# A nanobody at the surface of a PqqD family protein

We begin with a nanobody (VHH) of 121 residues and its target, a PqqD family protein from an Oscillospiraceae bacterium. How the starting design sat was uncertain, because it could not be placed reliably on the target. All structures and binding outcomes here were computational estimates, and none was measured.

The target: MPPWWPFRECKRRIDMIRSDEFIKRKIGTQFVIVAVGTASKKFSGMISVNSTGSFIWDQLEKNITMDELVAALTDYYDIDAETARRDAEGFVDTLKGVGAIAE

The starting nanobody: QVQLVESGGGSVQAGGSLRLSCAASGYTSSRDPYAWFRQAPGKGDERVAVINSAFGLINYADSVKGRFTISQDNAKNTVYLQMNSLKPEDTALYYCASRTYYSGGGAEANWGQGTQVTVSS

Structure prediction before any mutation:
């Protein structure tokens, strides 16, 4: 069985920032995140997200820790920190898997 | 403590359709991400589709984009893969997978046993 996603495999800085090789666009009622420039040669698909995924993407514009991201989610949404952390870790790991988080 | 059981595999002619199901049980959440993987004979594993319903996140491999659709039914704890316009190169053992994320940090991968899809010319 392959690993779900390459995470905890590489030593990473404790903060996170989205790759500037991906951009977000609103299309109708949803958002898409697409690779541009040289990243589009490695990843040609679109990543569809809802408004909550779009919010996390916006928080990743500048360096942010997981603790800070969780705080931003609990401040903006009516959710507890446990749920926010679980959801944010899953989302960020998925973005890492497609190369949308800067190394 | 999470079990994933795939079904819906079988043999079809090229151009045909199949719908795979991945039923989840145990310590599950509809907010955890799910994926479909496949392993063709003599090849490594390929991630076919990913869904994270908490964020509306969906992503497909280029090889299946436009032909396959991943979806999730939270009431049934089931993730689906609708496969249309099937090609012989889609022949593979298809697995579903999920990851459980814990509030204190950490994650655990869960894997099904897989269901065989065979596409004839």
């Amino acid at each position: 069985m392959p690993p779900w996603w390459p995470f905890r495999e590489c030593k990473r800085r404790i903060d996170m920032i989205r790759s500037d090789e991906f951009i977000k666009r609103k299309i109708g009622t949803q958002f898409v995140i697409v690779a541009v420039g040289t990243a589009s040669k490695k990843f040609s698909g679109m990543i569809s997200v809802n408004s909550t995924g779009s919010f996390i993407w916006d928080q990743l514009e500048k360096n942010i820790t997981m603790d800070e991201l969780v705080a931003a989610l609990t401040d903006y949404y009516d959710i507890d920190a446990e749920t926010a952390r679980r959801d944010a870790e899953g989302f960020v790991d998925t973005l890492k898997g497609v190369g949308a988080i800067a190394e | 403590q999470v079990q994933l059981v795939e079904s819906g595999g079988g043999s079809v002619q090229a151009g045909g359709s199949l719908r795979l199901s991945c039923a989840a049980s145990g310590y599950t959440s509809s907010r955890d991400p799910y994926a479909w993987f496949r392993q063709a004979p003599g090849k490594g594993d390929e991630r076919v589709a990913v869904i994270n319903s908490a964020f509306g996140l969906i992503n497909y491999a280029d090889s299946v984009k436009g032909r396959f659709t991943i979806s999730q039914d939270n009431a049934k704890n089931t993730v689906y893969l609708q496969m249309n316009s099937l090609k012989p190169e889609d022949t593979a053992l298809y697995y579903c997978a999920s990851r459980t994320y814990y509030s204190g940090g950490g994650a655990e991968a869960n894997w099904g046993q897989g269901t065989q899809v065979t596409v004839s010319s």

Numbering runs sequentially along each chain, without an antibody scheme. Residues belong to the nanobody unless marked as the target's, and each candidate was built on and compared with the current lead, the best design up to that point.

## The CDR1 and CDR3 loops

The first candidate, p.Asp32Tyr/p.Ser103Tyr, put tyrosines into CDR1 and CDR3, where neither old residue had an identifiable partner. It was predicted to weaken binding. The placement stayed uncertain, so no contacts could explain why.

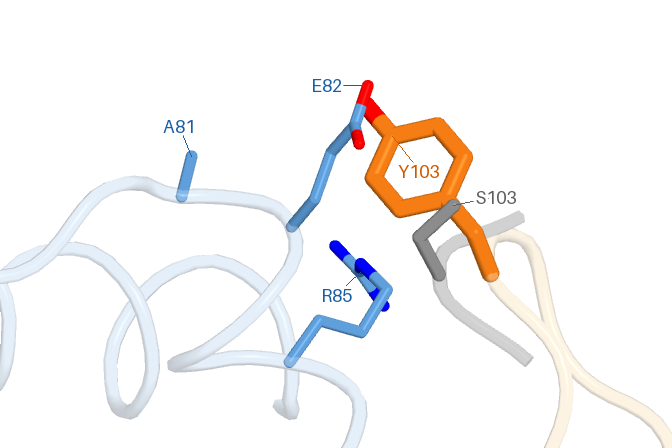
The p.Ser103Tyr site, with the old side chain gray, the new one orange, and target Ala81, Glu82 and Arg85 blue. Each close-up shows one of several predicted models, with close polar atoms joined by dashes; the description keeps to bonds found in a majority of the models.

Next, p.Arg99Ser/p.Gly105Ser removed a charge and a flexible glycine from CDR3, again with no known contacts. Computed binding went down, and there was still no dependable pose to interpret.

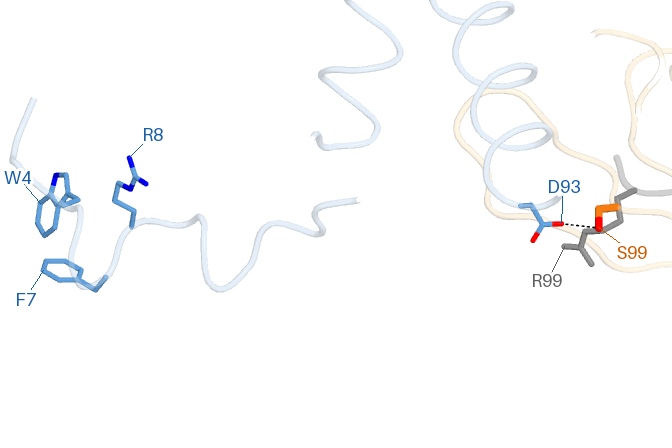
The p.Arg99Ser site with target Trp4, Phe7, Arg8 and Asp93.

With p.Arg31Thr, a CDR1 arginine of unknown partners became a short polar residue. This candidate scored below the starting design. Its placement, too, was unresolved.

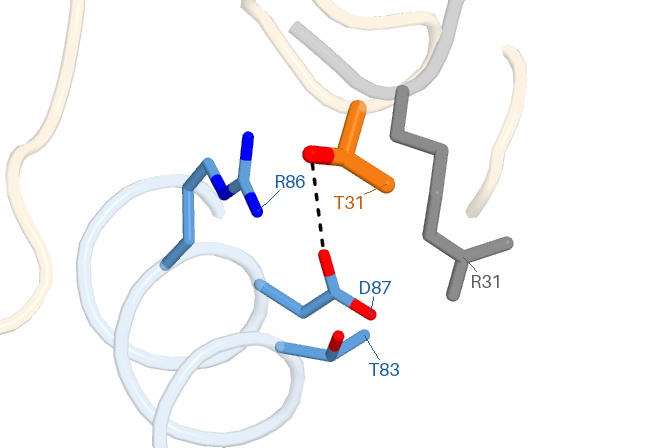
The p.Arg31Thr site with target Thr83, Arg86 and Asp87.

## CDR2 and its neighbouring loops

In CDR2, p.Asn59Val exchanged a polar amide, with no assignable contacts, for a small hydrophobic side chain. It was predicted to strengthen binding greatly and became the current lead. The nanobody now had a defined pose, with Val59 against target Phe43 and Ile47. Valine probably suited this nonpolar patch, and its preference for extended backbone may have helped CDR2 lie along the target's strand.

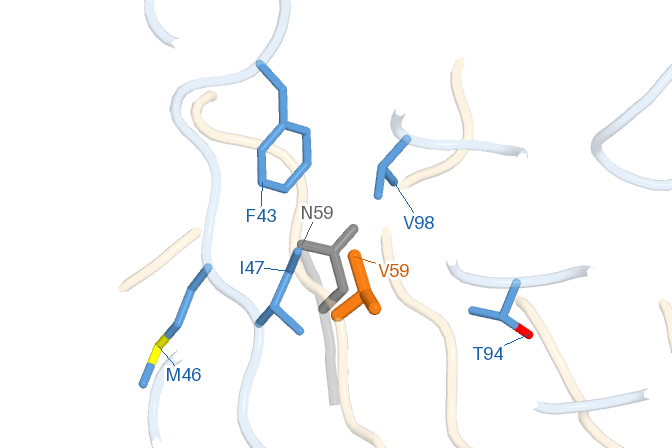
The p.Asn59Val site with target Phe43, Met46 and Ile47.

Then p.Tyr102Phe removed the hydroxyl from a CDR3 tyrosine that had no persistent partner. The mutation was predicted to be neutral and was not kept. Phenylalanine found no partner either, suggesting that the hydroxyl mattered little. Elsewhere, Trp111 lost contact with target Pro2.

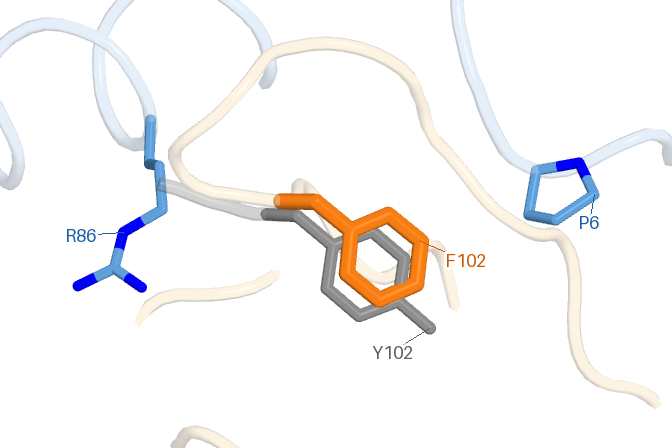
The p.Tyr102Phe site with target Pro6 and Arg86.

The pair p.Arg31Gly/p.Leu57Thr changed two loops. Arg31 had rested on target Thr83 and formed a salt bridge with target Asp87, while Leu57 had nestled among target Val49, Phe91 and Thr94. Computed binding fell sharply. The pose became uncertain again, perhaps because a charge pair and a hydrophobic anchor went together, though their shares could not be separated.

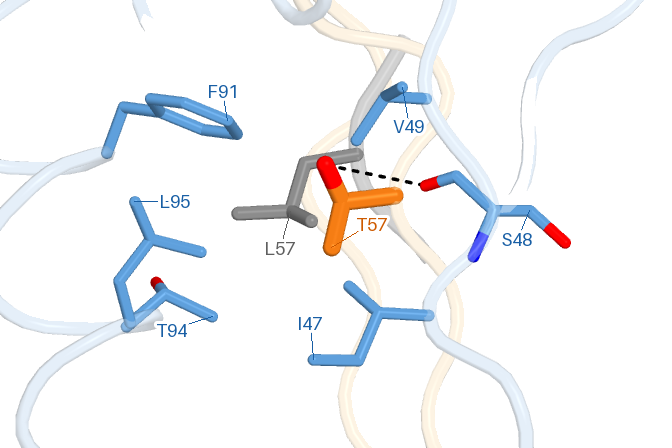
The p.Leu57Thr site with target Val49, Phe91 and Thr94.

In p.Arg31Lys/p.Tyr102Arg, the same salt-bridging arginine changed along with the unengaged Tyr102. The combination was predicted to diminish binding. Lys31 kept the bridge to target Asp87 but not the contact with target Thr83, and Arg102 made no lasting contact. Arginine's broader head may have mattered at position 31, or the new charge at 102 may have been unwelcome near target Arg86.

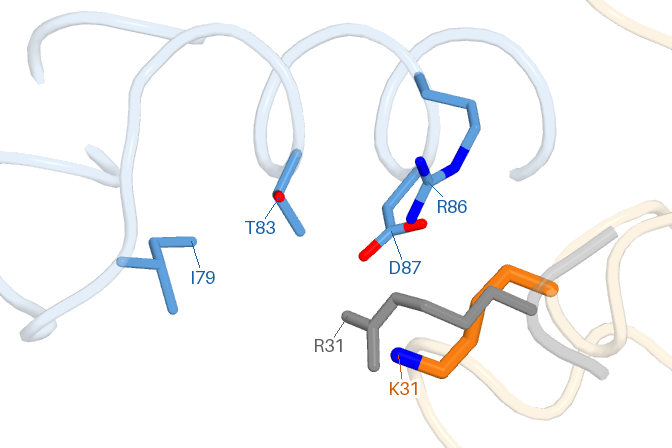
The p.Arg31Lys site with target Thr83, Arg86 and Asp87.

Back in CDR2, p.Gly56Leu added a side chain where glycine had only grazed target Ser48, Val49 and Asn50. It scored level with the current lead, which stayed in place. Leu56 leaned on target Asn50, and Phe55 gained a backbone hydrogen bond to that residue while losing target Leu73 and Ala88. The gains and losses may have cancelled.

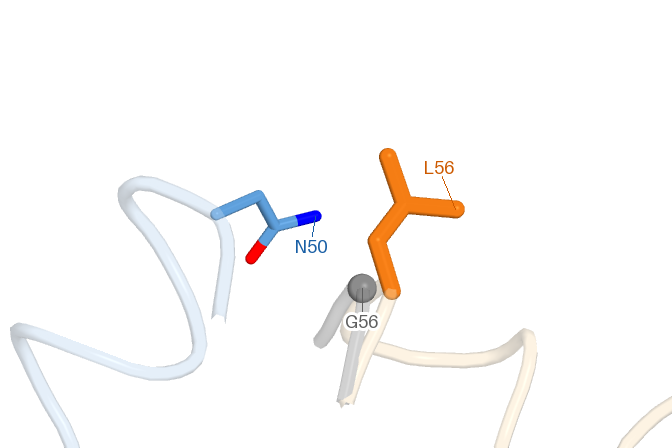
The p.Gly56Leu site with target Asn50.

Two positions along, p.Ile58Thr altered a residue whose backbone was hydrogen-bonded to that of target Ser48. Computed binding was essentially unchanged, and isoleucine stayed. Threonine kept the bond, although Phe55 lost target Leu73. A link between backbones presumably did not need isoleucine's side chain.

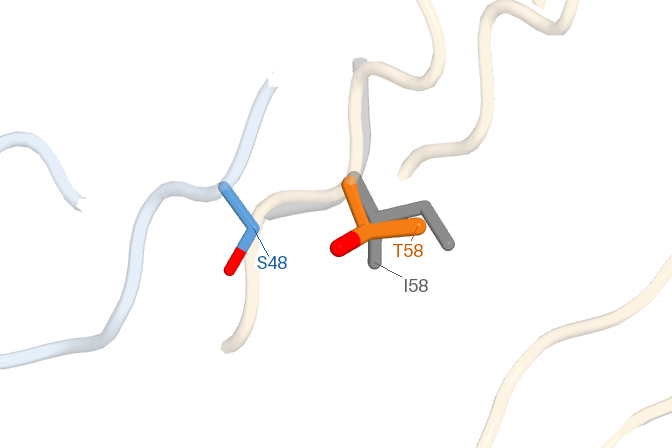
The p.Ile58Thr site with target Ser48.

With p.Tyr102Leu, the partnerless CDR3 tyrosine lost its ring altogether. The change was predicted to be neutral and was set aside. Leu102 also stayed unengaged, while Arg99 gained a salt bridge to target Asp93 and Phe55 lost target Leu73. The ring was apparently dispensable.

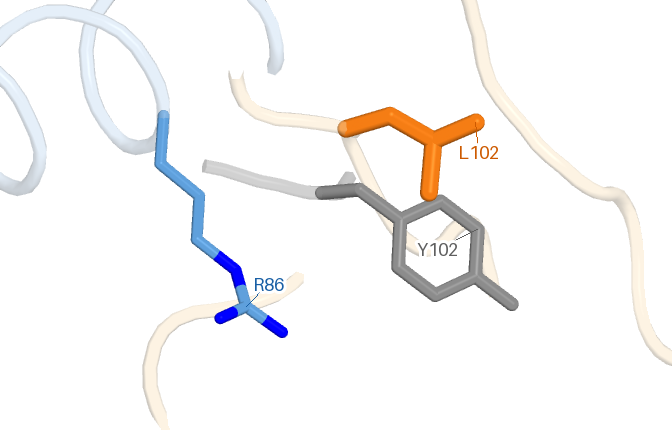
The p.Tyr102Leu site with target Arg86.

The mutation p.Val50Ile added one carbon to a CDR2 residue lying against target Thr94. It scored about the same as the current lead and was not adopted. Ile50 reached the same threonine and Pro33 lost target Trp5, so the extra bulk seemed to buy nothing.

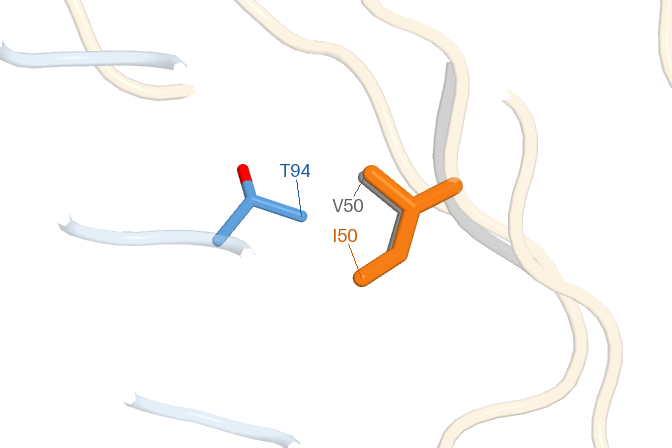
The p.Val50Ile site with target Thr94.

## CDR3 and the CDR2 edge

Next, p.Ala107Ser added a hydroxyl to a CDR3 alanine that had made no regular contact. It was predicted to boost binding and joined Val59 in the current lead. Ser107 only brushed target Glu9, but Val50 now met target Trp5 and Arg99 met target Pro6. The benefit may have been indirect, through a closer fit to the target's N-terminal stretch.

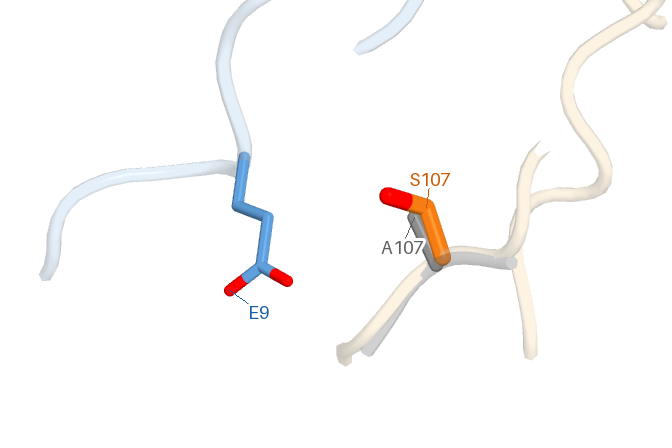
The p.Ala107Ser site with target Glu9.

On that background came p.Arg31Val/p.Val50Ile. Arg31 had held target Thr83 and Asp87, and Val50 had touched target Trp5 and Thr94. The pair was predicted to be deleterious. Ile50 kept both partners, whereas Val31 merely rested on target Asp87, with no salt bridge. Since p.Val50Ile alone had been neutral in the previous lead, losing arginine was the likelier cause.

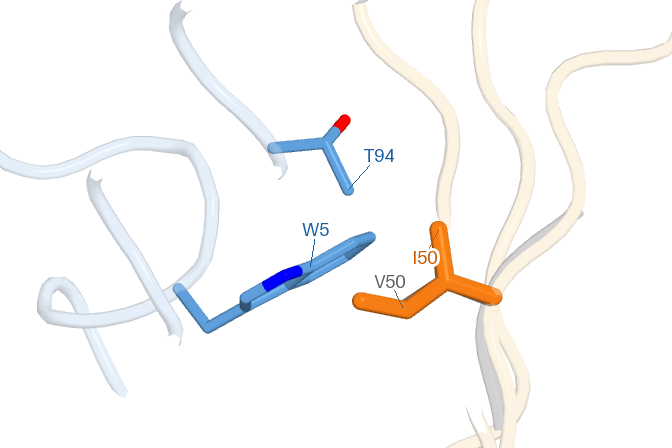
The p.Val50Ile site with target Trp5 and Thr94.

Then p.Gly56Val revisited the glycine that skimmed target Ser48, Val49 and Asn50. Computed binding went down. Val56 contacted target Asn50, but Val50, Phe55 and Tyr95 lost target Trp5, Ala88 and Pro2, respectively. Leucine had been tolerated in the earlier lead, so branching close to the backbone was a more plausible problem than size.

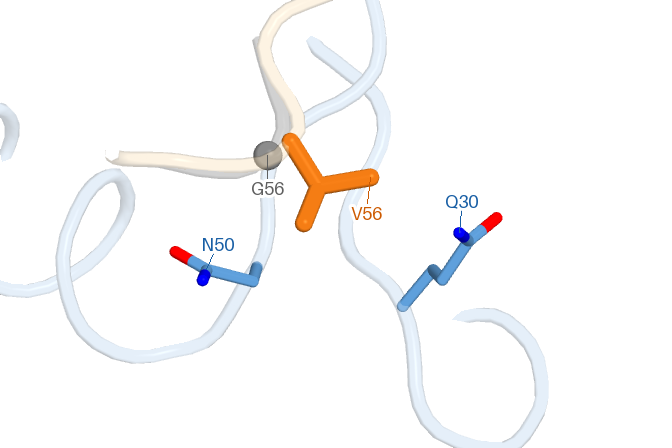
The p.Gly56Val site with target Gln30 and Asn50.

The candidate p.Ala54Val/p.Ile58Tyr enlarged two CDR2 residues: Ala54, which lay against target Asp87, and Ile58, whose backbone paired with target Ser48. It scored above the current lead and replaced it. Both contacts persisted, and Gly104 gained a backbone hydrogen bond to target Glu82. Val50, Phe55 and Tyr95 lost the same partners as in the preceding candidate, so those losses alone could not explain either result. A small shift in seating may have helped, but neither mutation could be credited separately.

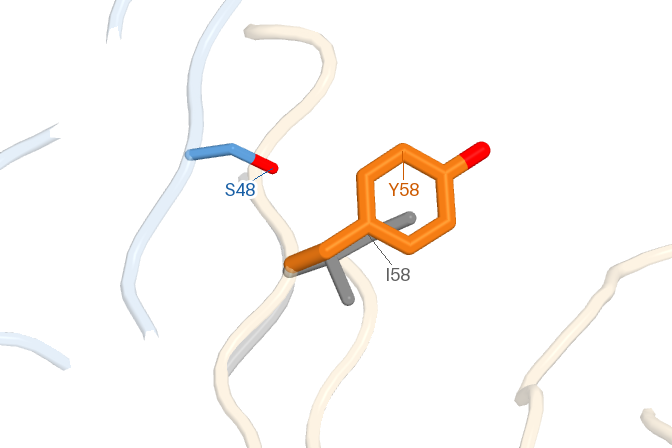
The p.Ile58Tyr site with target Ser48.

In p.Tyr58Trp/p.Gly105Glu, the tyrosine paired with target Ser48 grew larger, and a CDR3 glycine lightly touching target Arg85 became acidic. This was predicted to weaken binding severely. Trp58 kept the backbone bond and also pressed on target Ser48, while Glu105 just reached target Lys11. Asp32 gained a salt bridge to target Arg86 and Val50 regained target Trp5, but Gly104 lost its bond to target Glu82. Replacing glycine may have reshaped CDR3, although the tryptophan could also have been responsible.

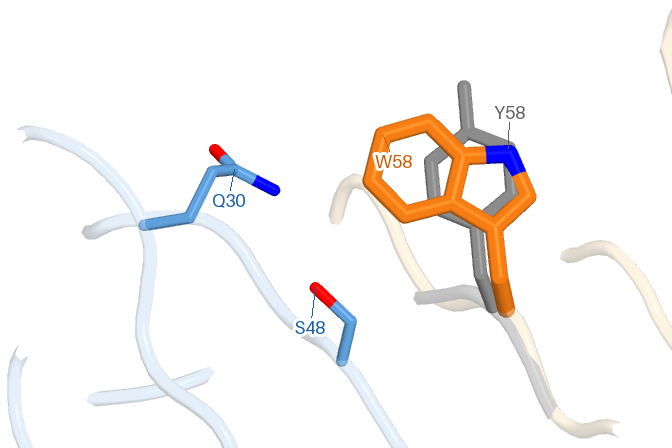
The p.Tyr58Trp site with target Gln30 and Ser48.

The pair p.Pro33Gln/p.Arg99Met changed two neighbours of target Trp5. Pro33, in CDR1, had sat against it and target Gly90, while Arg99 had lain against it and hydrogen-bonded to its backbone. The candidate scored below the current lead. Gln33 formed a hydrogen bond to target Thr94, but Met99 had no stable partner. Asp62 gained a hydrogen bond to target Ser44 and Ser103 met target Glu82, while Arg47, Lys65 and Gly104 lost contacts with target Gly97, Met46 and Glu82, respectively. The new contacts probably could not make up for releasing the tryptophan.

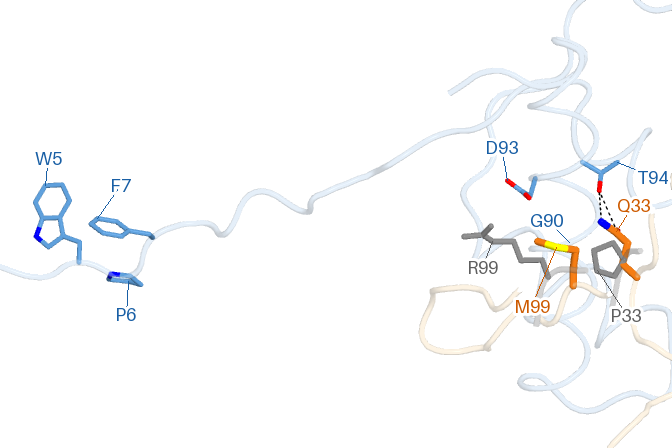
The p.Pro33Gln/p.Arg99Met sites with target Trp5, Gly90, Asp93 and Thr94.

## The interface as a whole

The best design overall carried p.Ala54Val/p.Ile58Tyr/p.Asn59Val/p.Ala107Ser. It had a confidently modelled interface, and its computed binding stood far above that of the starting design.

Its sequence: QVQLVESGGGSVQAGGSLRLSCAASGYTSSRDPYAWFRQAPGKGDERVAVINSVFGLYVYADSVKGRFTISQDNAKNTVYLQMNSLKPEDTALYYCASRTYYSGGGSEANWGQGTQVTVSS

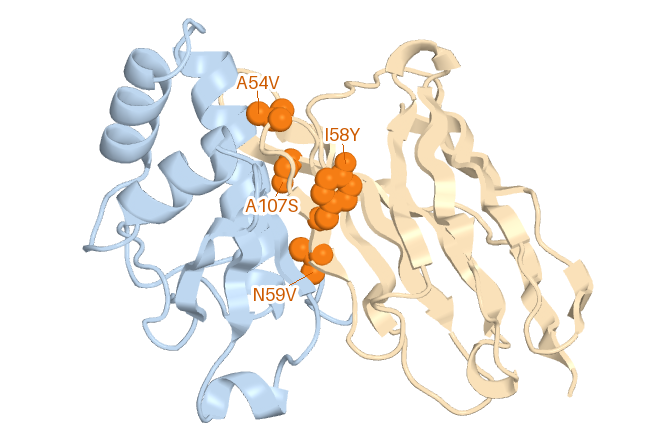
The whole final complex, with the target pale blue, the nanobody pale orange, and side chains that differ from the start as orange spheres.

So what did this target want? Above all, the predictions favored a CDR2 laid along the target's strand, with the backbones of Phe55, Tyr58 and the adjoining framework Tyr60 bonded to target Asn50, Ser48 and Met46. Hydrophobic side chains accompanied that pairing, with Phe55 and Leu57 around target Phe91 and Val59 on target Phe43 and Ile47. Valine at 59 gave the only large predicted gain.

Along the target's helix, the predictions favored arginine at 31, reaching both target Thr83 and Asp87. Tyr101 lay on the same helix and hydrogen-bonded to target Asp93, while Pro33 and Arg99 held target Trp5. Serine was favored at 107, as were Val54 and Tyr58 together, whereas position 102 accepted tyrosine, phenylalanine or leucine alike.

The predictions argued against replacing Arg31 and against valine at 56. They also disfavored candidates carrying threonine at 57, tryptophan at 58 with glutamate at 105, or replacements for both Pro33 and Arg99, although each of those warnings came from paired mutations.